Our target is a DUF5615 domain-containing protein from Sphingomonas, and the sequence here may be just one domain of it. The binding site spans a helical surface, the loops beside it and some nearby strands.

The target's sequence is: MKLLADQNVHRRVVLRLRDAGYDVEFILETMPGRLDEQILARPDIGELVFITGDKGFGRWIFDLGLPRPLSILYSRLPQPDWADTADRLLRILEEGVAPGQMITITKDGERTKPFPLGASNG

We start from this 86-residue minibinder: QNYRFIRFMYRVLRLLRLLREQGAPPAELRFHVRNVLRRLDRFEAGEISAEGAEDEENHSGWFAANVKGASPEQRAEFRRRLEALL

The two are predicted to dock like this:
């Protein structure tokens, strides 16, 4: 399982995930200045768990049924809470991330929403 | 003056063109194009709305929120550009 971290993910979160043994590509390092369209168009996008703080990514999938990552981990935690964000992501990843899910992380917990069937049957 | 719609139209078209450039199978590209056309049809039929689009947990109003300010002529242009990708 490979993780793709959006450039709005705190660098320390990325480092903490790598220290735990996860294969994490960080967009700030490999695709600086990227557009959402460029991420979605990647030939490998369906094999990646995408980690982001930007709600805009889900809109492409849920509203338009366009190309999708394997799953999305969407953090709504404040940027200064990078340590809590890393802890939450590590727990979610250790429990396992089912394909075709958007997991929203808030201070109150996590919510899971399956991707639309039409997009999955593409 | 409908910069929200124009920006949105170009973002959608950019994604679809990038998929073609990256080698997406033509049937997969047509599926995505037809999905966007279907959303536009549903918007014009009054079946989807921008209601709740500001809610971070509600993703279903985003298309409508971006399209609602477009004139019929602008929506027809969007449709024509989408159809050119089929």
């Amino acid at each position: 399982m490979k993780l793709l971290a959006d450039q709005n993910v705190h660098r320390r979160v990325v480092l903490r995930l790598r220290d735990a043994g996860y294969d994490v590509e960080f967009i700030l390092e490999t695709m600086p200045g990227r557009l959402d369209e460029q991420i979605l168009a990647r030939p490998d996008i369906g094999e990646l768990v995408f980690i982001t703080g930007d709600k805009g990514f889900g809109r492409w999938i849920f509203d338009l049924g366009l190309p999708r990552p394997l799953s999305i981990l969407y953090s709504r935690l404040p940027q200064p809470d990078w340590a809590d964000t890393a802890d939450r992501l590590l727990r979610i990843l250790e429990e396992g991330v089912a394909p075709g899910q958007m997991i929203t992380i808030t201070k109150d917990g996590e919510r899971t929403k399956p991707f639309p069937l039409g997009a999955s049957n593409g | 003056q409908n910069y929200r719609f124009i920006r949105f139209m170009y973002r959608v078209l950019r994604l679809l063109r990038l998929l073609r450039e990256q080698g997406a199978p033509p049937a997969e590209l047509r599926f995505h194009v037809r999905n966007v056309l279907r959303r536009l049809d549903r918007f014009e039929a009054g079946e989807i709305s921008a209601e709740g689009a500001e809610d971070e947990e509600n993703h279903s109003g985003w298309f409508a929120a971006n399209v609602k300010g477009a004139s019929p002529e602008q929506r027809a242009e969007f449709r024509r550009r989408l159809e050119a990708l089929l």

On the target, Trp60, Leu64, Leu66 and Pro67 form a nonpolar patch. Around it lie acidic residues, Asp36, Glu37 and Asp63, and basic ones, including Lys55, Arg59, Arg76 and Arg111. The binder meets this surface with its first three helices and the loop leading into helix 3.

The structures are computed, and each change in binding reflects how a structure prediction model rates that variant's interface, with nothing measured. Every variant is made from the best design so far and compared with it.

## Variant 1: V12I and E56L

We begin with V12I in helix 1 and E56L in the loop. The binder's Val12 only grazes target Trp60 and Leu64, while its Glu56 rests against target Lys55 and forms a salt bridge with Arg76.

The pair is predicted to be deleterious, so we keep the starting design. Ile12 settles against target Trp60, but Leu56 finds no lasting partner. The lost charge pair may outweigh the added packing, though we cannot separate the two mutations.

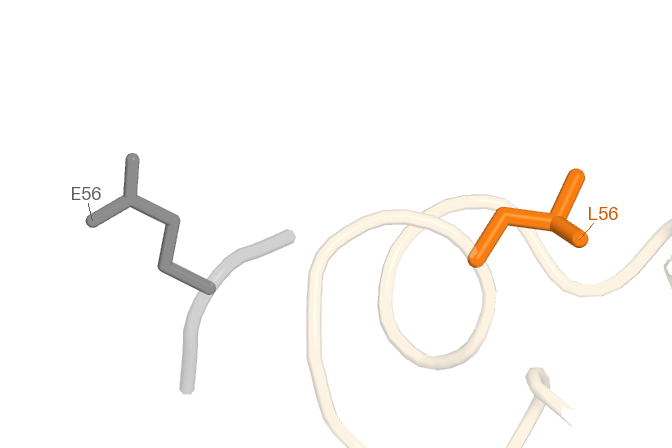
E56L with the old binder overlaid on the new pose, old side chain gray and new one orange; target residues, blue in other close-ups, are too distant to appear. Here and below, any dashes link polar atoms that lie close in one sampled model; the text counts only contacts that most of the models share.

## Variant 2: E57N

Next door in the loop, E57N replaces a glutamate that pairs with the target's Arg76 and Arg111.

This is computed to be unfavorable, and Glu57 stays. Asn57 makes no consistent contact, and binder Arg11 also loses its salt bridge to target Asp36. A shorter, neutral amide is probably a poor substitute for a carboxylate facing arginines.

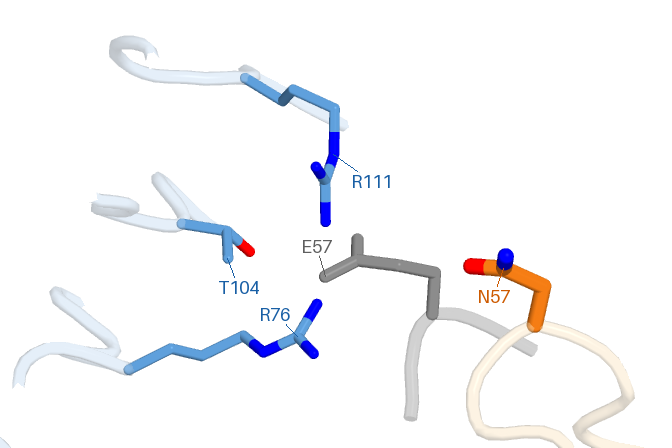
E57N beside target Arg76, Thr104 and Arg111.

## Variant 3: R11K and E56Q

Now take R11K with E56Q. In helix 1, the binder's Arg11 forms salt bridges with target Asp36 and Glu37 and lies against Trp60. Binder Glu56, remember, meets target Lys55 and Arg76.

The combination is predicted to be deleterious and is set aside. Lys11 holds on to target Glu37 and Trp60 but loses Asp36, and Gln56 touches only target Lys55. Both mutations look conservative, yet each gives up a charge pair, so either could be responsible.

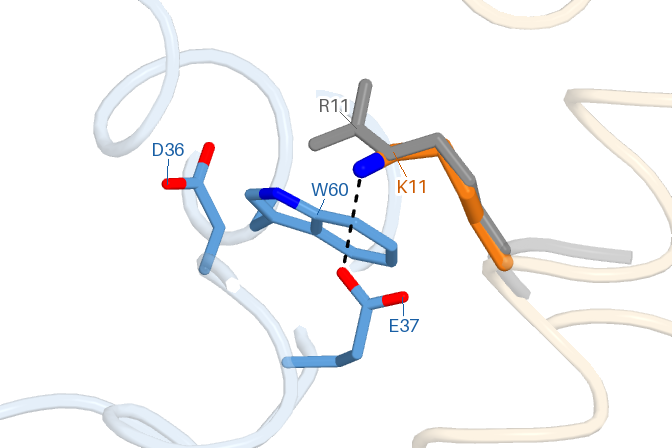
R11K with target Asp36, Glu37 and Trp60.

## Variant 4: R11E and L18I

Here both mutations are in helix 1. R11E changes the arginine facing target Asp36, Glu37 and Trp60, and L18I changes a leucine lying along target Glu37, Gln38 and Ala41.

The result is computed to be strongly unfavorable, and we keep neither. The binder can no longer be placed reliably, so there are no new contacts to read. Repulsion between Glu11 and the target's acidic pair is plausible, but the β-branched isoleucine may contribute too.

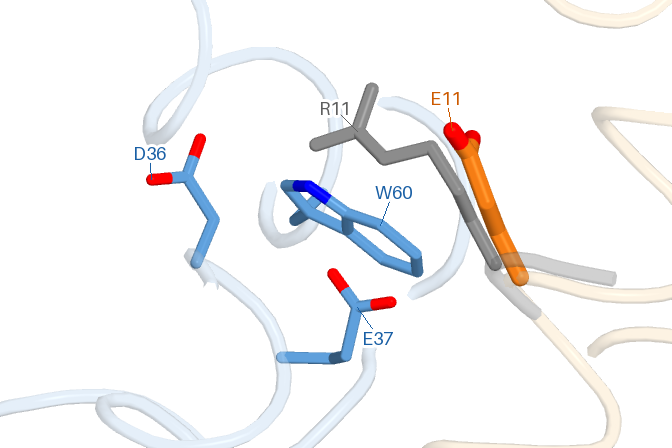
R11E with target Asp36, Glu37 and Trp60.

## Variant 5: H32Y

Over in helix 2, H32Y replaces a histidine that sits against the target's Leu66 and Pro67.

This mutation is predicted to be beneficial, and it carries forward into the best design so far. Tyr32 has the same partners, but contacts appear elsewhere: binder Glu28 meets target Ala119, binder Val36 meets target Leu66, and binder Glu54 makes a backbone hydrogen bond to target Lys55. Some packing on target Ala41 and Asp63 is lost. The larger ring probably covers the nonpolar leucine and proline better, helping to seat helix 2.

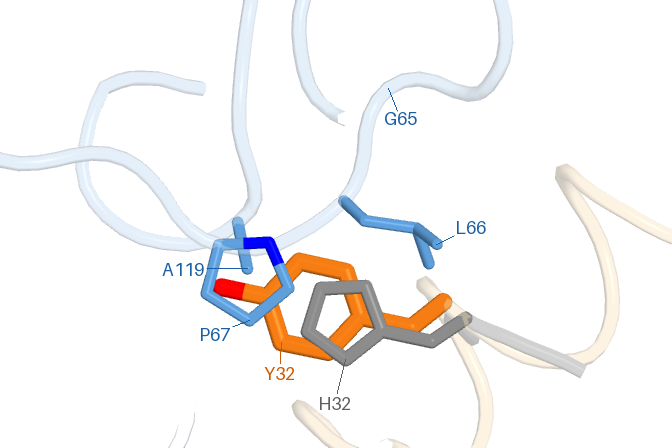
H32Y among target Gly65, Leu66, Pro67 and Ala119.

## Variant 6: A84R

A84R takes us to helix 4, where the binder's Ala84 has no regular contact with the target.

The change is predicted to be neutral and is not kept. Arg84 does not engage the target either, which likely explains why the added size and charge make little difference.

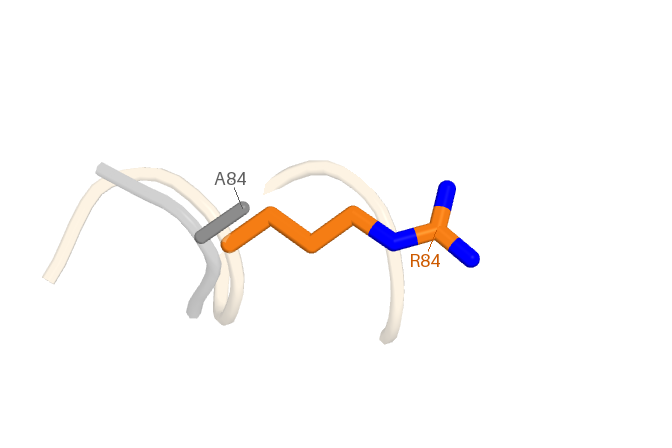
A84R, with no target residue near enough to draw.

## Variant 7: F31Y

Back in helix 2, F31Y adds a hydroxyl to a ring that rests on the target's Gly118 and Ala119.

Its effect is computed to be neutral, so Phe31 remains. Tyr31 only brushes target Gly65 and Gly118, and the recently gained contacts of binder Glu28 and Glu54 disappear. That suggests these particular contacts count for little.

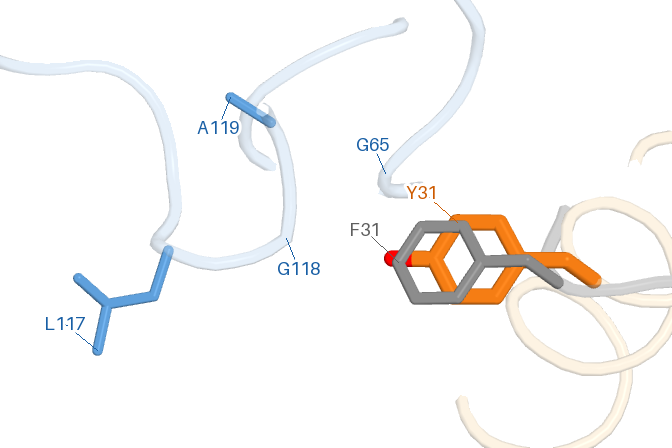
F31Y near target Gly65, Leu117, Gly118 and Ala119.

## Variant 8: W62E

In helix 3 we have W62E. The binder's Trp62 spreads across target Arg59, Trp60, Asp63 and Leu64, with a backbone hydrogen bond to Asp63.

The mutation is predicted to be strongly deleterious, and we keep the tryptophan. Glu62 gains a salt bridge with target Arg59 but gives up the other partners, and binder Val36 and Arg39 lose their packing on target Leu66 and Leu64, respectively. A new charge pair apparently cannot replace the broad surface of an indole ring.

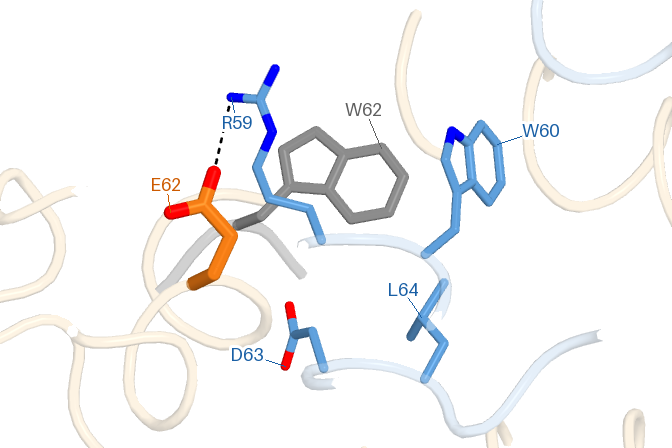
W62E with target Arg59, Trp60, Asp63 and Leu64.

## Variant 9: R11Q

With R11Q, we change only the arginine that bridges target Asp36 and Glu37 and leans on Trp60.

This is computed to be unfavorable, so Arg11 stays. Gln11 still lies against target Glu37 and Trp60, but the salt bridges are gone, and binder Val36 slips off target Leu66. Since the local packing survives, we can infer that positive charge matters here.

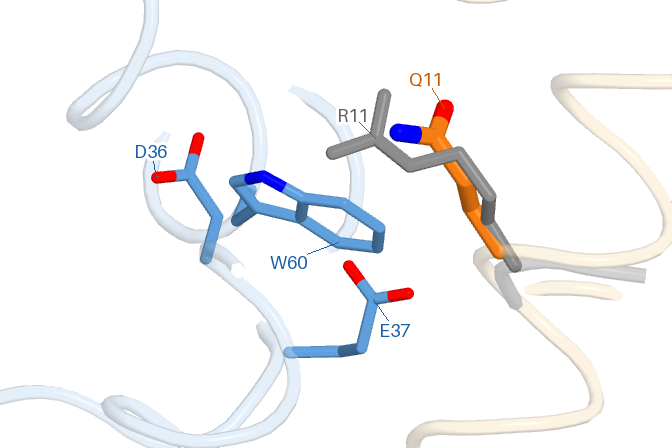
R11Q with target Asp36, Glu37 and Trp60.

## Variant 10: Y32L

Y32L puts a leucine in place of the helix 2 tyrosine covering target Leu66 and Pro67.

The swap is predicted to be deleterious, and Tyr32 is retained. Leu32 touches the same residues, but binder Glu28 loses target Ala119 and binder Phe31 loses target Gly118. Being nonpolar seems insufficient: a large, flat ring may position this helix better than either leucine or histidine does.

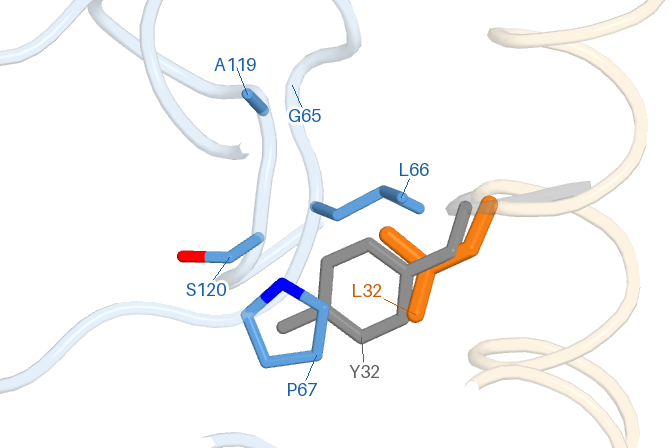
Y32L among target Gly65, Leu66, Pro67, Ala119 and Ser120.

## Variant 11: S60F

Just before helix 3, S60F replaces a loop serine that only skims the target's Asp63.

It is computed to be highly unfavorable and is dropped. Phe60 also just skims Asp63, so its own contacts don't explain the result. Elsewhere, salt bridges break between binder Arg39 and target Asp63 and between binder Glu57 and target Arg76, while one forms between binder Glu56 and target Arg111. Perhaps the bulky ring forces the loop to rearrange.

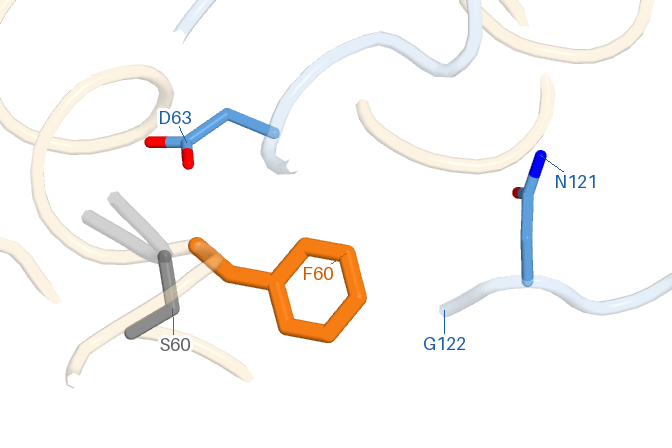
S60F near target Asp63, Asn121 and Gly122.

## Variant 12: W62I

W62I brings us back to the helix 3 tryptophan lying over target Arg59, Trp60, Asp63 and Leu64.

Isoleucine here is predicted to be strongly deleterious, so Trp62 stays. Ile62 makes only glancing contact with target Arg59, and binder Asn35 moves its hydrogen bond from the backbone of target Gly65 to that of Leu64. With both a charged and a nonpolar replacement faring badly, tryptophan's size and shape look like the important features.

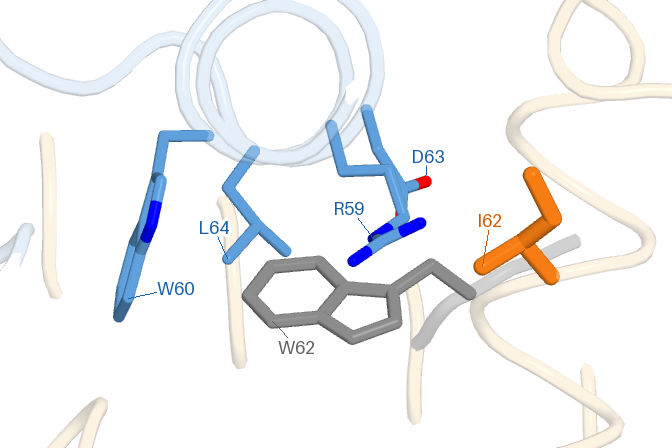
W62I with target Arg59, Trp60, Asp63 and Leu64.

## Variant 13: N58D and H59Y

Now two loop neighbors change together, N58D and H59Y. The binder's Asn58 has no stable target contact, while its His59 sits against target Gly58, Arg59 and Phe62.

Together they are computed to be favorable, and both join H32Y in the best design so far. Asp58 makes a backbone hydrogen bond to target Lys55. Tyr59 keeps the histidine's partners and also reaches target Lys55, Met102 and Lys113. Fuller packing and a better anchored loop could both help, so neither mutation gets sole credit.

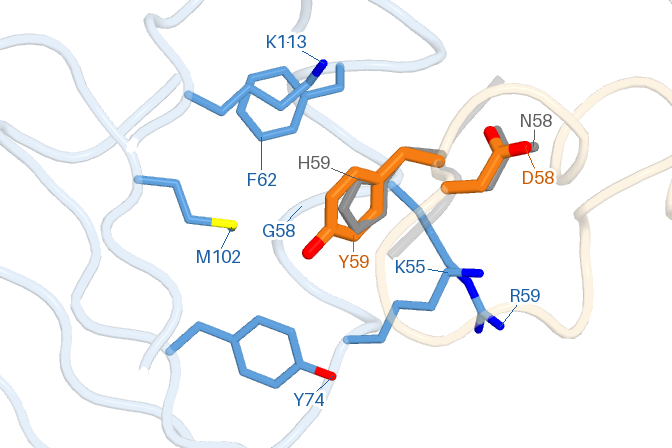
H59Y and N58D with target Lys55, Gly58, Arg59, Phe62, Tyr74, Met102 and Lys113.

## Variant 14: F31K and F63N

F31K and F63N each replace a binder phenylalanine. Phe31, in helix 2, lies on target Gly118 and Ala119. Phe63, in helix 3, contacts target Leu64 and makes a backbone hydrogen bond to Asp63.

This pair is predicted to be highly deleterious, and neither is kept. Lys31 hardly reaches target Gly118 and Ser120, Asn63 loses its hold on the target, and the whole binder shifts. Lost nonpolar surface is a likely cause, though we can't say which position matters more.

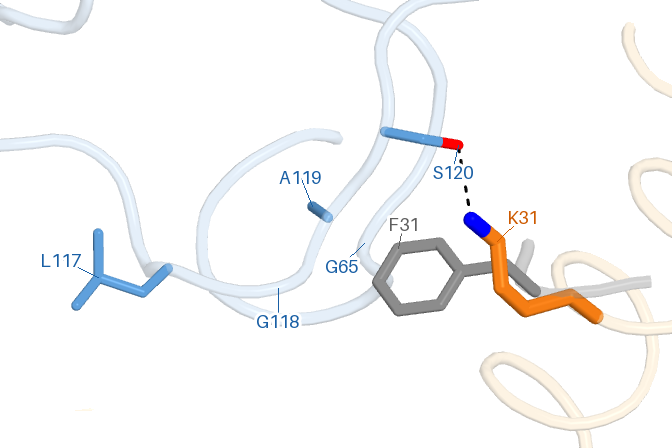
F31K near target Gly65, Leu117, Gly118, Ala119 and Ser120.

## Variant 15: F63L

F63L changes just the helix 3 phenylalanine, the one touching target Leu64 and hydrogen bonding through the backbone to Asp63.

Leucine is predicted to be beneficial, and this becomes the best design so far. Leu63 preserves both interactions, and binder Phe8 now rests on target Leu64 as well. A smaller side chain that is still nonpolar may let these residues fit together more closely. Phe8 also makes that contact in some unfavorable variants, though, so the contact alone guarantees nothing.

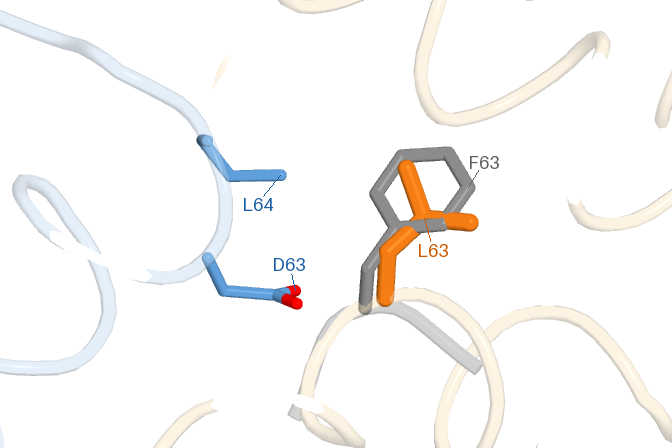
F63L beside target Asp63 and Leu64.

## Variant 16: N35G and D55N

Consider N35G in helix 2 with D55N in the loop. The binder's Asn35 hydrogen bonds to the backbone of target Gly65, and its Asp55 makes a backbone hydrogen bond to target Lys55.

The net effect is computed to be neutral, and we carry neither forward. Both bonds vanish, leaving Gly35 in faint contact with target Leu64. Binder Glu57 loses target Arg76 and Thr104, while binder Glu56 gains packing on target Lys55 and Tyr74. The gains may offset the losses, or those hydrogen bonds may contribute little.

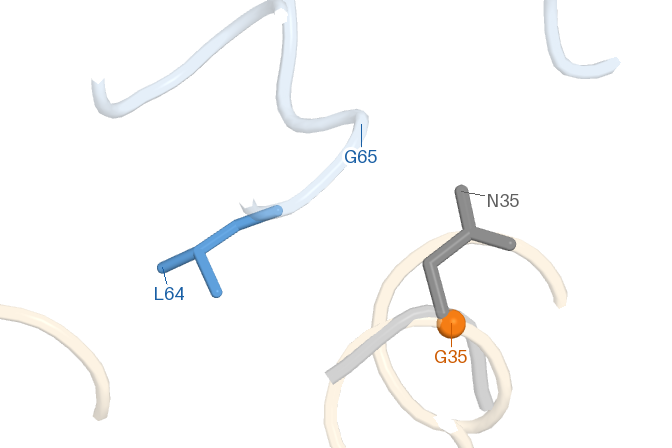
N35G beside target Leu64 and Gly65.

## Variant 17: F8H

In helix 1, F8H replaces the phenylalanine now touching target Leu64.

This is computed to be strongly unfavorable, so Phe8 stays. His8 has no persistent target contact, and more distant interactions reshuffle, with binder Arg14 leaving target Leu35 and binder Glu57 losing its salt bridge to target Arg76. The smaller, more polar ring probably suits Leu64 poorly and may also disturb the binder's own packing.

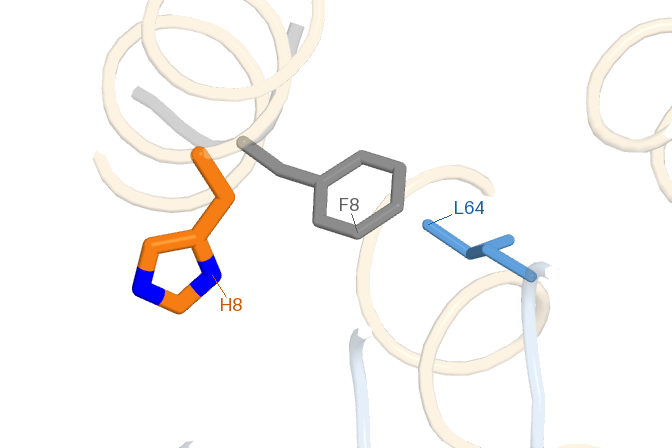
F8H beside target Leu64.

## What this target wants

The best design overall carries H32Y, N58D, H59Y and F63L. It is predicted to bind far better than the starting design, and its interface is modelled with confidence.

Its sequence is: QNYRFIRFMYRVLRLLRLLREQGAPPAELRFYVRNVLRRLDRFEAGEISAEGAEDEEDYSGWLAANVKGASPEQRAEFRRRLEALL

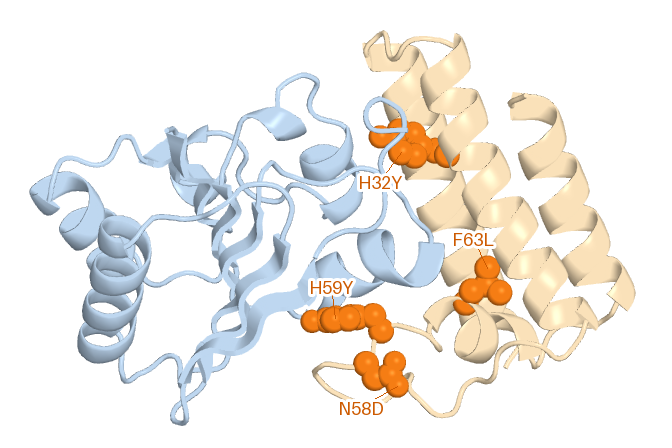
The whole final complex, with the target pale blue, the binder pale orange and the side chains that differ from the start as orange spheres.

So what do the predictions favor? At the center, they favor nonpolar side chains of particular shapes. That means tryptophan at binder position 62, across target Arg59, Trp60, Asp63 and Leu64, with leucine at 63 and phenylalanine at 8 closing around that same Leu64. At binder position 32, tyrosine is preferred over histidine or leucine for covering target Leu66 and Pro67. The binder's Leu15, Leu18 and Leu19 line the interface too, though none is tested alone.

Around that center, the predictions favor complementary charges: arginine at binder position 11 for target Asp36 and Glu37, and glutamate at binder position 57 for target Arg76 and Arg111. Binder Glu56 may help as well, but it only changes alongside other mutations. In the same loop, Asp58 and Tyr59 are favored as a pair, with the ring reaching target Phe62 and Met102.

They argue against removing the charges at binder positions 11 and 57, shrinking Trp62, putting a bulky ring at 60, or making position 8, and probably 63, more polar. Above all, they favor keeping the target's surface around Trp60 and Leu64 well covered, even when uncovering it would offer a new salt bridge.